Interviewer: The target is mitochondrial ATP synthase subunit 4 from Mycena rosella, or possibly one domain of it.

Target sequence: MGNAISTLQTSLIFGTLSLMPGNTSRYITLGLAFASLAIYAAHHYGPTQRLARLEDVITATEEIMEGAKLDCARDHMTLVERERRLLETKLAASKIQTQILEARDKTWEEYFQAIKEIMEKITECTKDVKGIQTATLLTIEAERQRKLSEGIKDSQDVFNAVVRSPTRHAQLPSRRSDAGRANFLQGSSSI

Starting minibinder: DEDLEDLLDDDEEEDQEKFFKIMESMNESNPAITEFIEENGDSPEAVEVATSVMETPLDIFQQFA

This is the structural model for those sequences.
């Protein structure tokens, strides 16, 4: 649909080429064939596609971060700082989108110079987000390991209490009497 | 800490380099074609037509990339 001008230009180009002498039409045809291949390849490696992938990584990292906030309360301040860093990368990605849109209206010479920086910013921003994502996944695994280790210790402590001292109560209540823990648990069981 | 950035390097920089090579090839192709036509004795009118025709792919590149 947006190719009406391109279709008219294509018709004028072929009409002009059919009138040209000798080898000129062959060289122009080869140039256009090369340009077509280059445009196709440029879409695959270009800033629009790369920015779209960056935005997908940001979204995936936001989802991982939300899960981490639910599962890793002990790491709350670390996750808050990473969330701030993630917001900074979202802002950077939005600024890159603005630069891409502005670059479409430049002359080719201006575009050629501008796009190099745009591509480098996308690369840097993508690395930053992937780093945040990996660090957050490691935080999640460290909490999982900690919970498993505590569970193993708790299971061993129950076994030892049952096997070694089945009738002795005084030692267990004195540990539960610590003010911080006892107050929190008192509301749901006997006082 | 942040040492994980080294593990994430290669694919992003590779894609960037491929795009820069395509950009450089596009930037060189128009003048190369025009110069070749000029050197082979084709008319000045043919050179003007070639230059004008090859501007369209550059515009499409900017919109499509």
């Amino acid at each position: 649909m947006g190719n009406a001008i391109s279709t008219l230009q294509t018709s004028l180009i072929f009409g002009t080429l059919s009138l040209m002498p000798g080898n000129t039409s062959r060289y122009i045809t080869l140039g256009l064939a090369f340009a077509s291949l280059a445009i196709y390849a440029a879409h695959h490696y270009g800033p629009t596609q790369r920015l779209a992938r960056l935005e997908d990584v940001i979204t995936a990292t936001e989802e991982i971060m939300e899960g981490a906030k639910l599962d890793c309360a002990r790491d709350h301040m670390t996750l808050v700082e990473r969330e701030r860093r993630l917001l900074e990368t979202k802002l950077a990605a939005s600024k890159i989108q603005t630069q891409i849109l502005e670059a479409r209206d430049k002359t080719w010479e201006e575009y050629f110079q501008a796009i190099k920086e745009i591509m480098e910013k996308i690369t840097e921003c993508t690395k930053d987000v992937k780093g945040i994502q990996t660090a957050t996944l490691l935080t999640i695994e460290a909490e999982r390991q900690r919970k498993l280790s505590e569970g193993i210790k708790d299971s061993q402590d129950v076994f030892n209490a049952v096997v070694r001292s089945p009738t002795r109560h005084a030692q267990l209540p004195s540990r539960r009497s610590d003010a911080g823990r006892a107050n929190f648990l008192q509301g749901s069981s006997s006082i | 800490d942040e040492d994980l950035e080294d593990l994430l390097d290669d694919d992003e920089e590779e894609d960037q380099e491929k795009f820069f090579k395509i950009m450089e090839s596009m930037n060189e192709s128009n003048p190369a074609i025009t110069e070749f036509i000029e050197e082979n004795g084709d008319s000045p009118e043919a050179v003007e037509v070639a230059t004008s025709v090859m501007e369209t792919p550059l515009d499409i590149f900017q919109q499509f990339a």

Designer: All structures and binding effects here are computed predictions, not measurements.

Interviewer: The first step makes L8Q and N27I in the binder. Leu8 has no steady contact, while Asn27 hydrogen-bonds to target Trp108 and rests against Phe112. Is predicted binding worse?

Designer: Yes, far worse, and no reliable bound arrangement emerges. Isoleucine's side chain cannot make that hydrogen bond, which may matter, but Gln8 could share the blame. The starting design remains the incumbent.

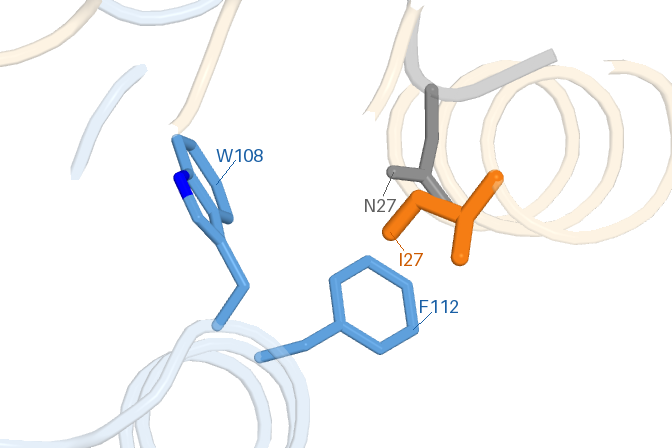
N27I beside target Trp108 and Phe112, with the old side chain gray, the new one orange and target residues blue. The close-ups each come from a single predicted structure, whose polar contacts are dashed; the discussion ignores those that don't recur across predictions.

Interviewer: Binder Phe36 lies against target Tyr27. Does F36W give better predicted affinity?

Designer: No, far poorer, so Phe36 stays. The model cannot place this binder with confidence. Perhaps tryptophan's double ring is too bulky here.

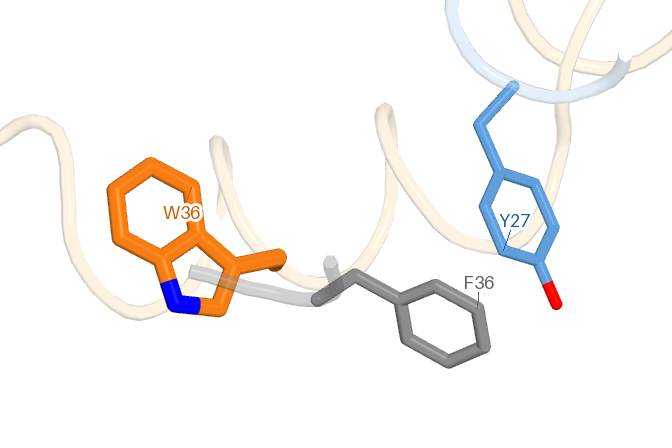
F36W laid onto the earlier design's pose, with target Tyr27.

Interviewer: Binder Ser25 touches target Phe34. What is the predicted effect of S25I?

Designer: Neutral. Ile25 only grazes target Gln9 and Leu37, so its extra hydrocarbon probably buries little. Ser25 stays.

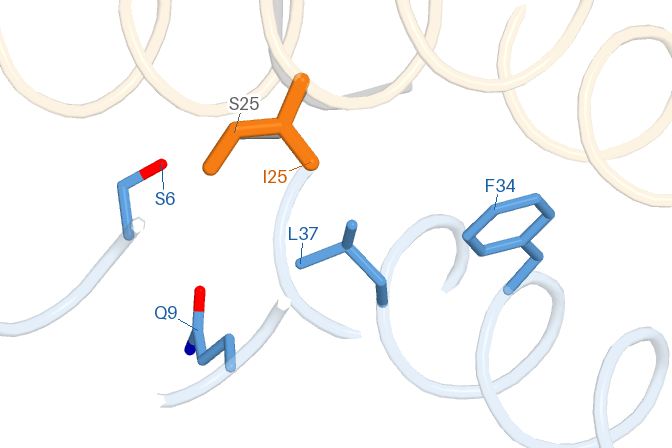
S25I with target Ser6, Gln9, Phe34 and Leu37.

Interviewer: The binder's last residue, Ala65, hydrogen-bonds through its backbone to target Thr48. What does A65Q do to modelled affinity?

Designer: Lowers it sharply, leaving no dependable pose, and it is dropped. Glutamine has the same backbone, so I suspect its longer side chain lacks room.

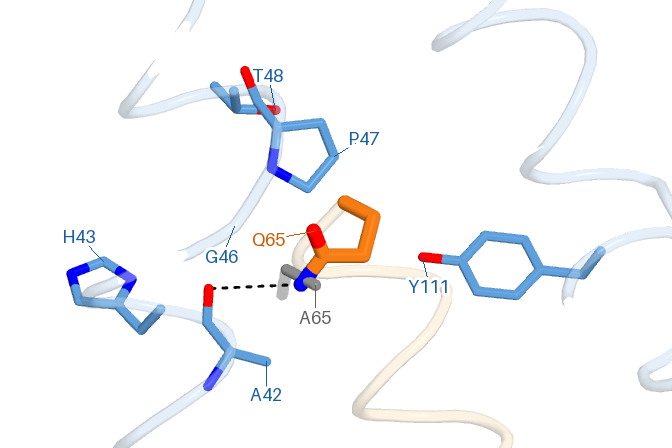
A65Q with target Ala42, His43, Gly46, Pro47, Thr48 and Tyr111.

Interviewer: Binder Ile37 sits against target Thr24 and Tyr27. Is I37A bad news for predicted binding?

Designer: No, good news: binding rises, making this the incumbent. Ala37 still touches Tyr27, while binder Ile33, Phe36 and Val49 gain contact with target Leu30, Leu17 and Thr24, respectively. Removing bulk may let the neighbors settle against the target.

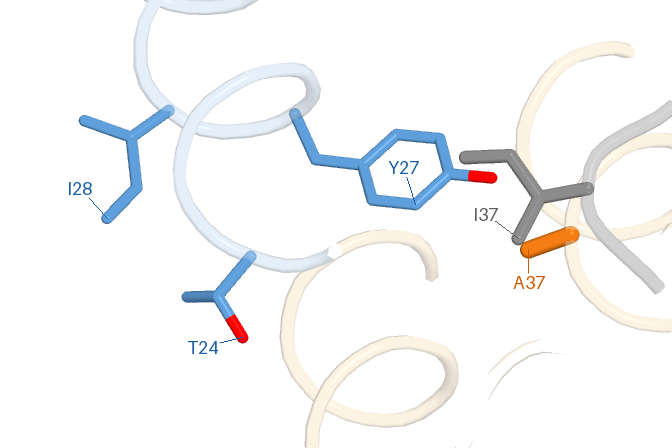
I37A with target Thr24, Tyr27 and Ile28.

Interviewer: Next come E28Q, S29A, M54N and A65R. Binder Glu28 has no steady partner, Ser29 and Met54 touch target Phe34, and Ala65 meets target Ala42, Pro47 and Thr48. Is predicted binding worse than the incumbent's?

Designer: Yes, much worse, with no trustworthy pose, so none is kept. Arg65 is a suspect, since glutamine there also fares badly, but polar Asn54 beside an aromatic ring could contribute.

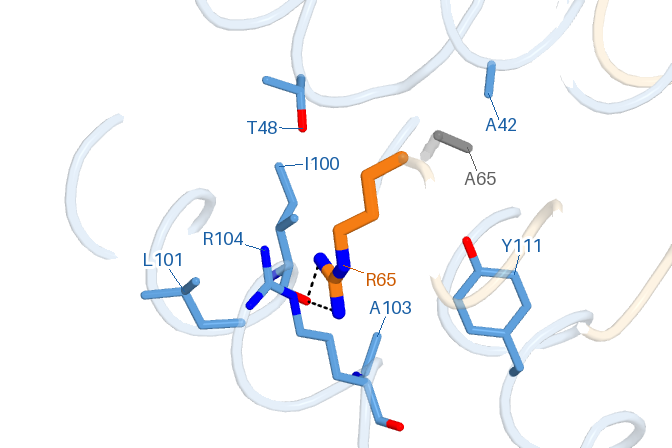
A65R with nearby target residues, including Ala42, Thr48, Arg104 and Tyr111.

Interviewer: Binder Ile22 contacts target Ala41 and Tyr45, and binder Phe64 skims target Ile39 and Ala42. Do I22V and F64N give better predicted affinity?

Designer: Yes, better, and both join the incumbent. Val22 meets target Leu37 and Ala41, while Asn64 brushes Ala42 and His43. Binder Glu24 gains contact with target Phe112, though binder Gln62 loses a hydrogen bond to target Arg104. Valine may fit more neatly, or shedding a poorly buried ring may help; the pair cannot be separated.

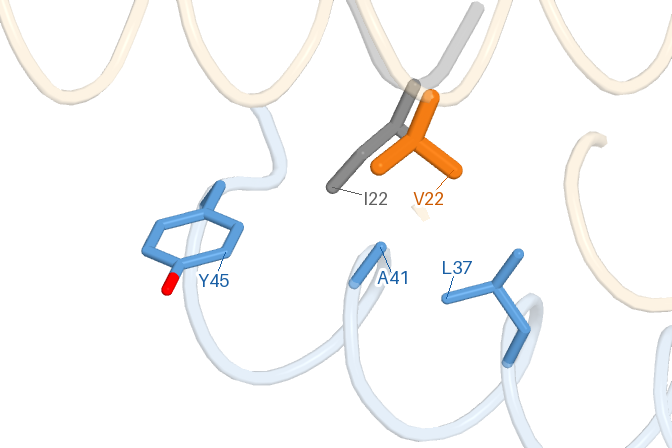
I22V with target Leu37, Ala41 and Tyr45.

Interviewer: Now M26L, F36Y, A46T and L58M. On the target, Met26 touches Phe34 and Ala38; Phe36 touches Phe14, Leu17 and Tyr27; Ala46 touches Asn23; and Leu58 touches Trp108. Their predicted effect?

Designer: Positive, and all enter the incumbent. Tyr36 keeps the ring's contacts and adds hydrogen bonds to target Ser18 and Arg26. Thr46 hydrogen-bonds to target Thr24 and leans on Tyr27. Leu26 lies against target Phe34 and Trp108, and Met58 also meets Trp108. Adding hydroxyl bonds while preserving nonpolar packing plausibly helps, but no single change can take the credit.

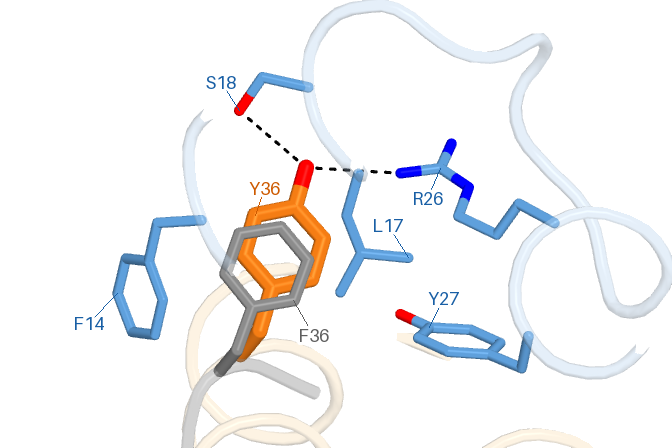
F36Y with target Phe14, Leu17, Ser18, Arg26 and Tyr27.

Interviewer: Binder Glu12 forms a salt bridge with target Arg50, and Phe20 contacts target Lys116 and Met119. Binder Asp42 and Ala50 touch target Tyr27, Asp42 with a hydrogen bond. What do E12R, F20M, D42L and A50I do to modelled affinity?

Designer: Lower it greatly, so the incumbent stands. Arg12 puts positive charge near target Arg53, Met20 hardly reaches Lys116, and Leu42 and Ile50 have no steady partners. Binder Ser25 and Ser29 also lose hydrogen bonds to target Gln9. Repulsion and lost packing could both contribute.

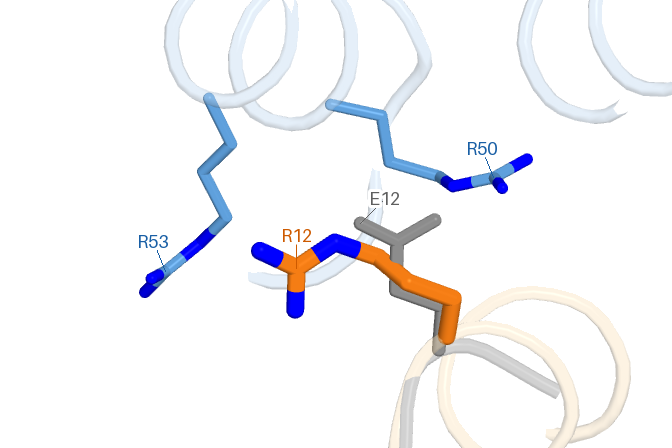
E12R with target Arg50 and Arg53.

Interviewer: Binder Lys18 rests on target Tyr45. Is K18A bad news for predicted binding?

Designer: No, it's neutral news. Ala18 still touches Tyr45, suggesting that lysine's length and charge add little. Lys18 stays.

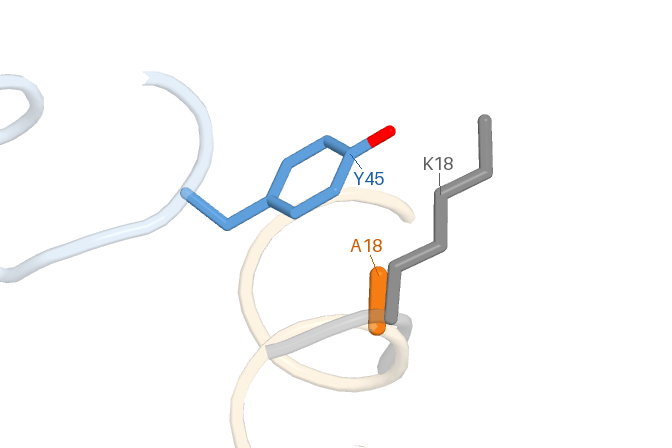
K18A with target Tyr45.

Interviewer: Binder Ala37 touches target Tyr27. Is predicted binding worse after A37I?

Designer: Yes, far worse. Ile37 finds no steady contact, and the serine bonds to target Gln9 disappear. This mirrors the earlier gain from alanine and suggests that a branched side chain here disturbs how the binder sits. Ala37 stays.

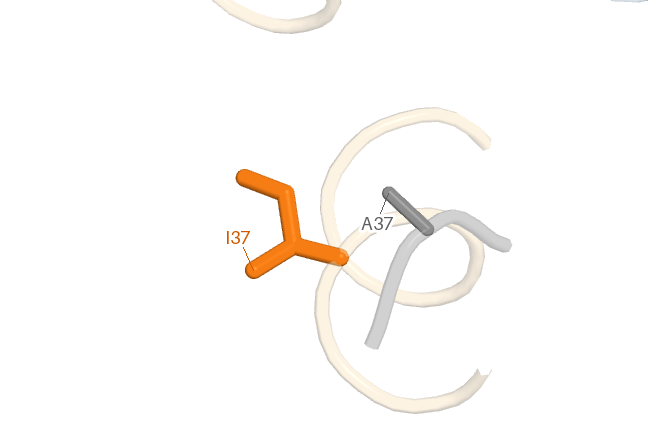
A37I with the old binder laid onto the new pose and no target residue close enough to draw.

Interviewer: Binder Ile60 contacts target Ala38 and Ile39. Binder Gln62 hydrogen-bonds to the target backbone at Ala103 and Lys106, and lies against Trp108 and Tyr111. Do I60L and Q62K give better predicted affinity?

Designer: No, about equal, so neither is kept. Leu60 retains Ile39, and Lys62 retains the Lys106 bond and the aromatic packing. Each probably does most of its predecessor's job.

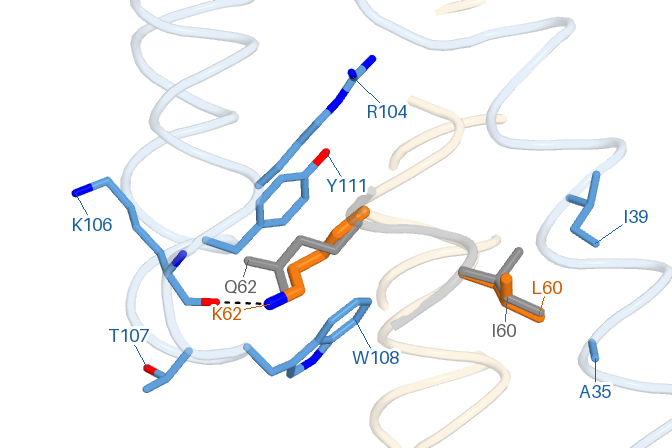
Q62K and I60L with target residues including Ile39, Lys106, Trp108 and Tyr111.

Interviewer: Binder Asp15 touches target Tyr45 and forms a salt bridge with Arg53, while binder Ile33 contacts target Tyr27 and Leu30. The predicted effect of D15E with I33A?

Designer: Negative, so both are dropped. Glu15 keeps the same partners, but Ala33 scarcely reaches its own, and binder Glu12 loses its salt bridge to target Arg50. Thinner hydrophobic packing is a likely cause, though the longer acid may also shift things.

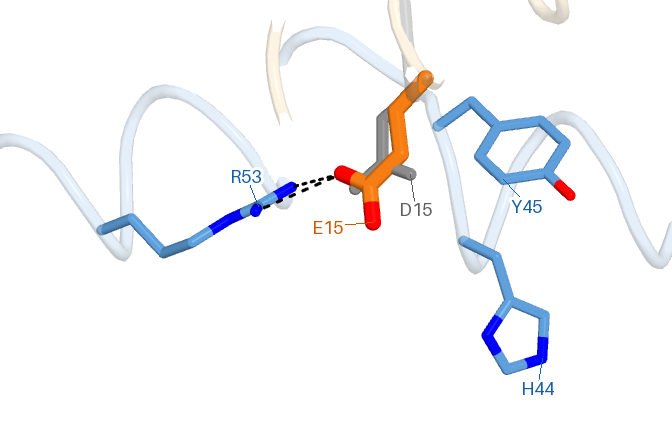
D15E with target His44, Tyr45 and Arg53.

Interviewer: Binder Leu4 grazes target Thr134, and binder Gln63 hydrogen-bonds to target Arg104. What do L4F and Q63E do to modelled affinity?

Designer: Nothing meaningful, and the incumbent stands. Phe4 has no steady contact. Glu63 keeps a bond to Arg104 through its own backbone but forms no salt bridge, so the charge seems to add little.

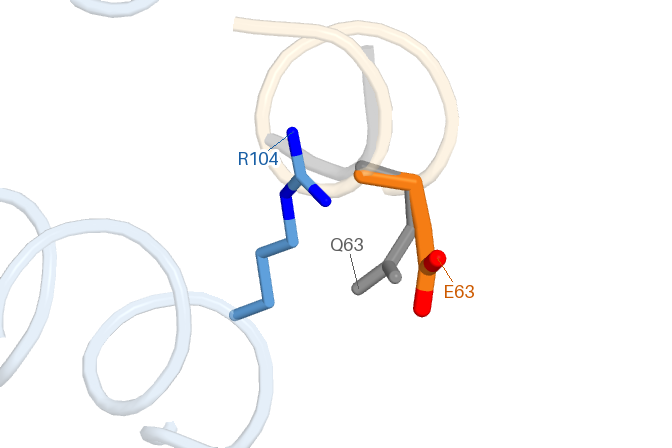
Q63E with target Arg104.

Interviewer: And L4F alone, replacing that glancing contact with target Thr134: is it bad news for predicted binding?

Designer: No, neutral news. Phe4 again finds no partner, suggesting that this position lies outside the useful interface. Leu4 stays.

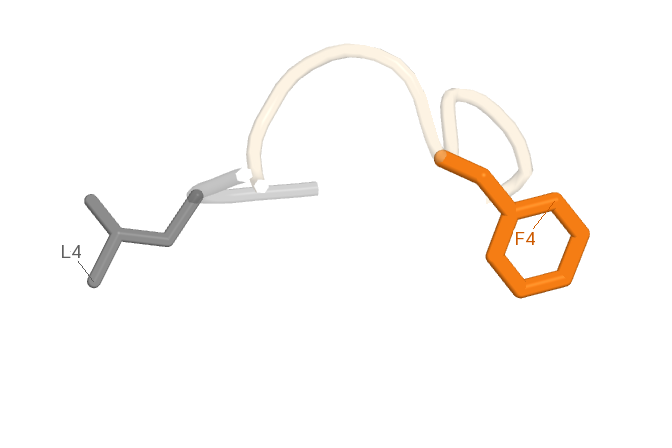
L4F with the old binder laid onto the new pose and no target residue near enough to show.

Interviewer: Binder Val49 sits against target Thr24. Is predicted binding worse after V49R?

Designer: Yes, worse, so Val49 stays. Arg49 hydrogen-bonds to Thr24, but binder Ser29 and Tyr36 lose their bonds to target Gln9 and Ser18, respectively. The long, charged side chain may cost more in overall fit than its bond repays.

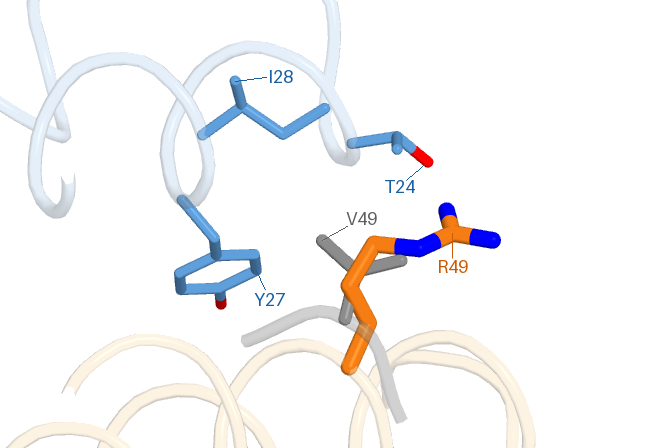
V49R with target Thr24, Tyr27 and Ile28.

Interviewer: Which design comes out best?

Designer: The one carrying I22V, M26L, F36Y, I37A, A46T, L58M and F64N. It is predicted to bind far better than the start, with a confidently modelled interface.

Final sequence: DEDLEDLLDDDEEEDQEKFFKVMESLNESNPAITEYAEENGDSPETVEVATSVMETPMDIFQQNA

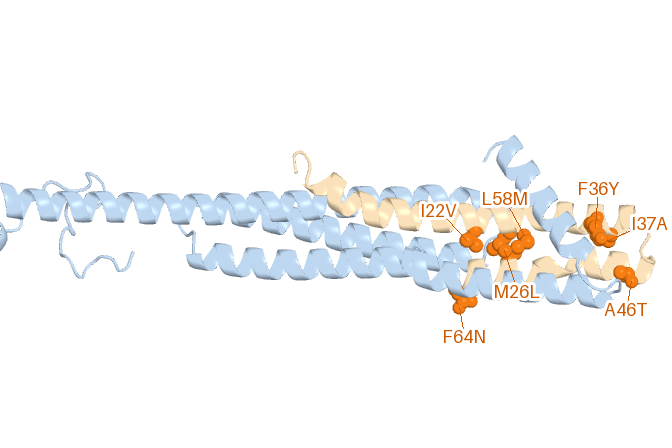
The final complex, with the target pale blue, the binder pale orange and side chains that differ from the start as orange spheres.

Interviewer: What does this target want from a binder?

Designer: The predictions favor nonpolar side chains along its helices. Binder Phe19, Phe20 and Met23 cover the patch around target Ile115 and Met119, while binder Leu26, Met58 and Phe61 gather at target Trp108, though none is tested alone. Around target Tyr27, they favor a small residue at binder position 37, alongside hydrophobic Ile33 and compact Val49.

The favored design also has well-placed polar groups: binder Tyr36 bonds to target Ser18 and Arg26, Thr46 to target Thr24, Asn27 to target Trp108, and Ser25 and Ser29 to target Gln9. Acids at binder positions 12 and 15 complement target Arg50 and Arg53, and small Ala65 holds its backbone against target Thr48.

The changes tried at binder positions 4, 18, 60, 62 and 63 make little predicted difference. The predictions argue against tryptophan at 36, isoleucine at 37, arginine at 49, long side chains at 65 and, less certainly, positive charge at 12.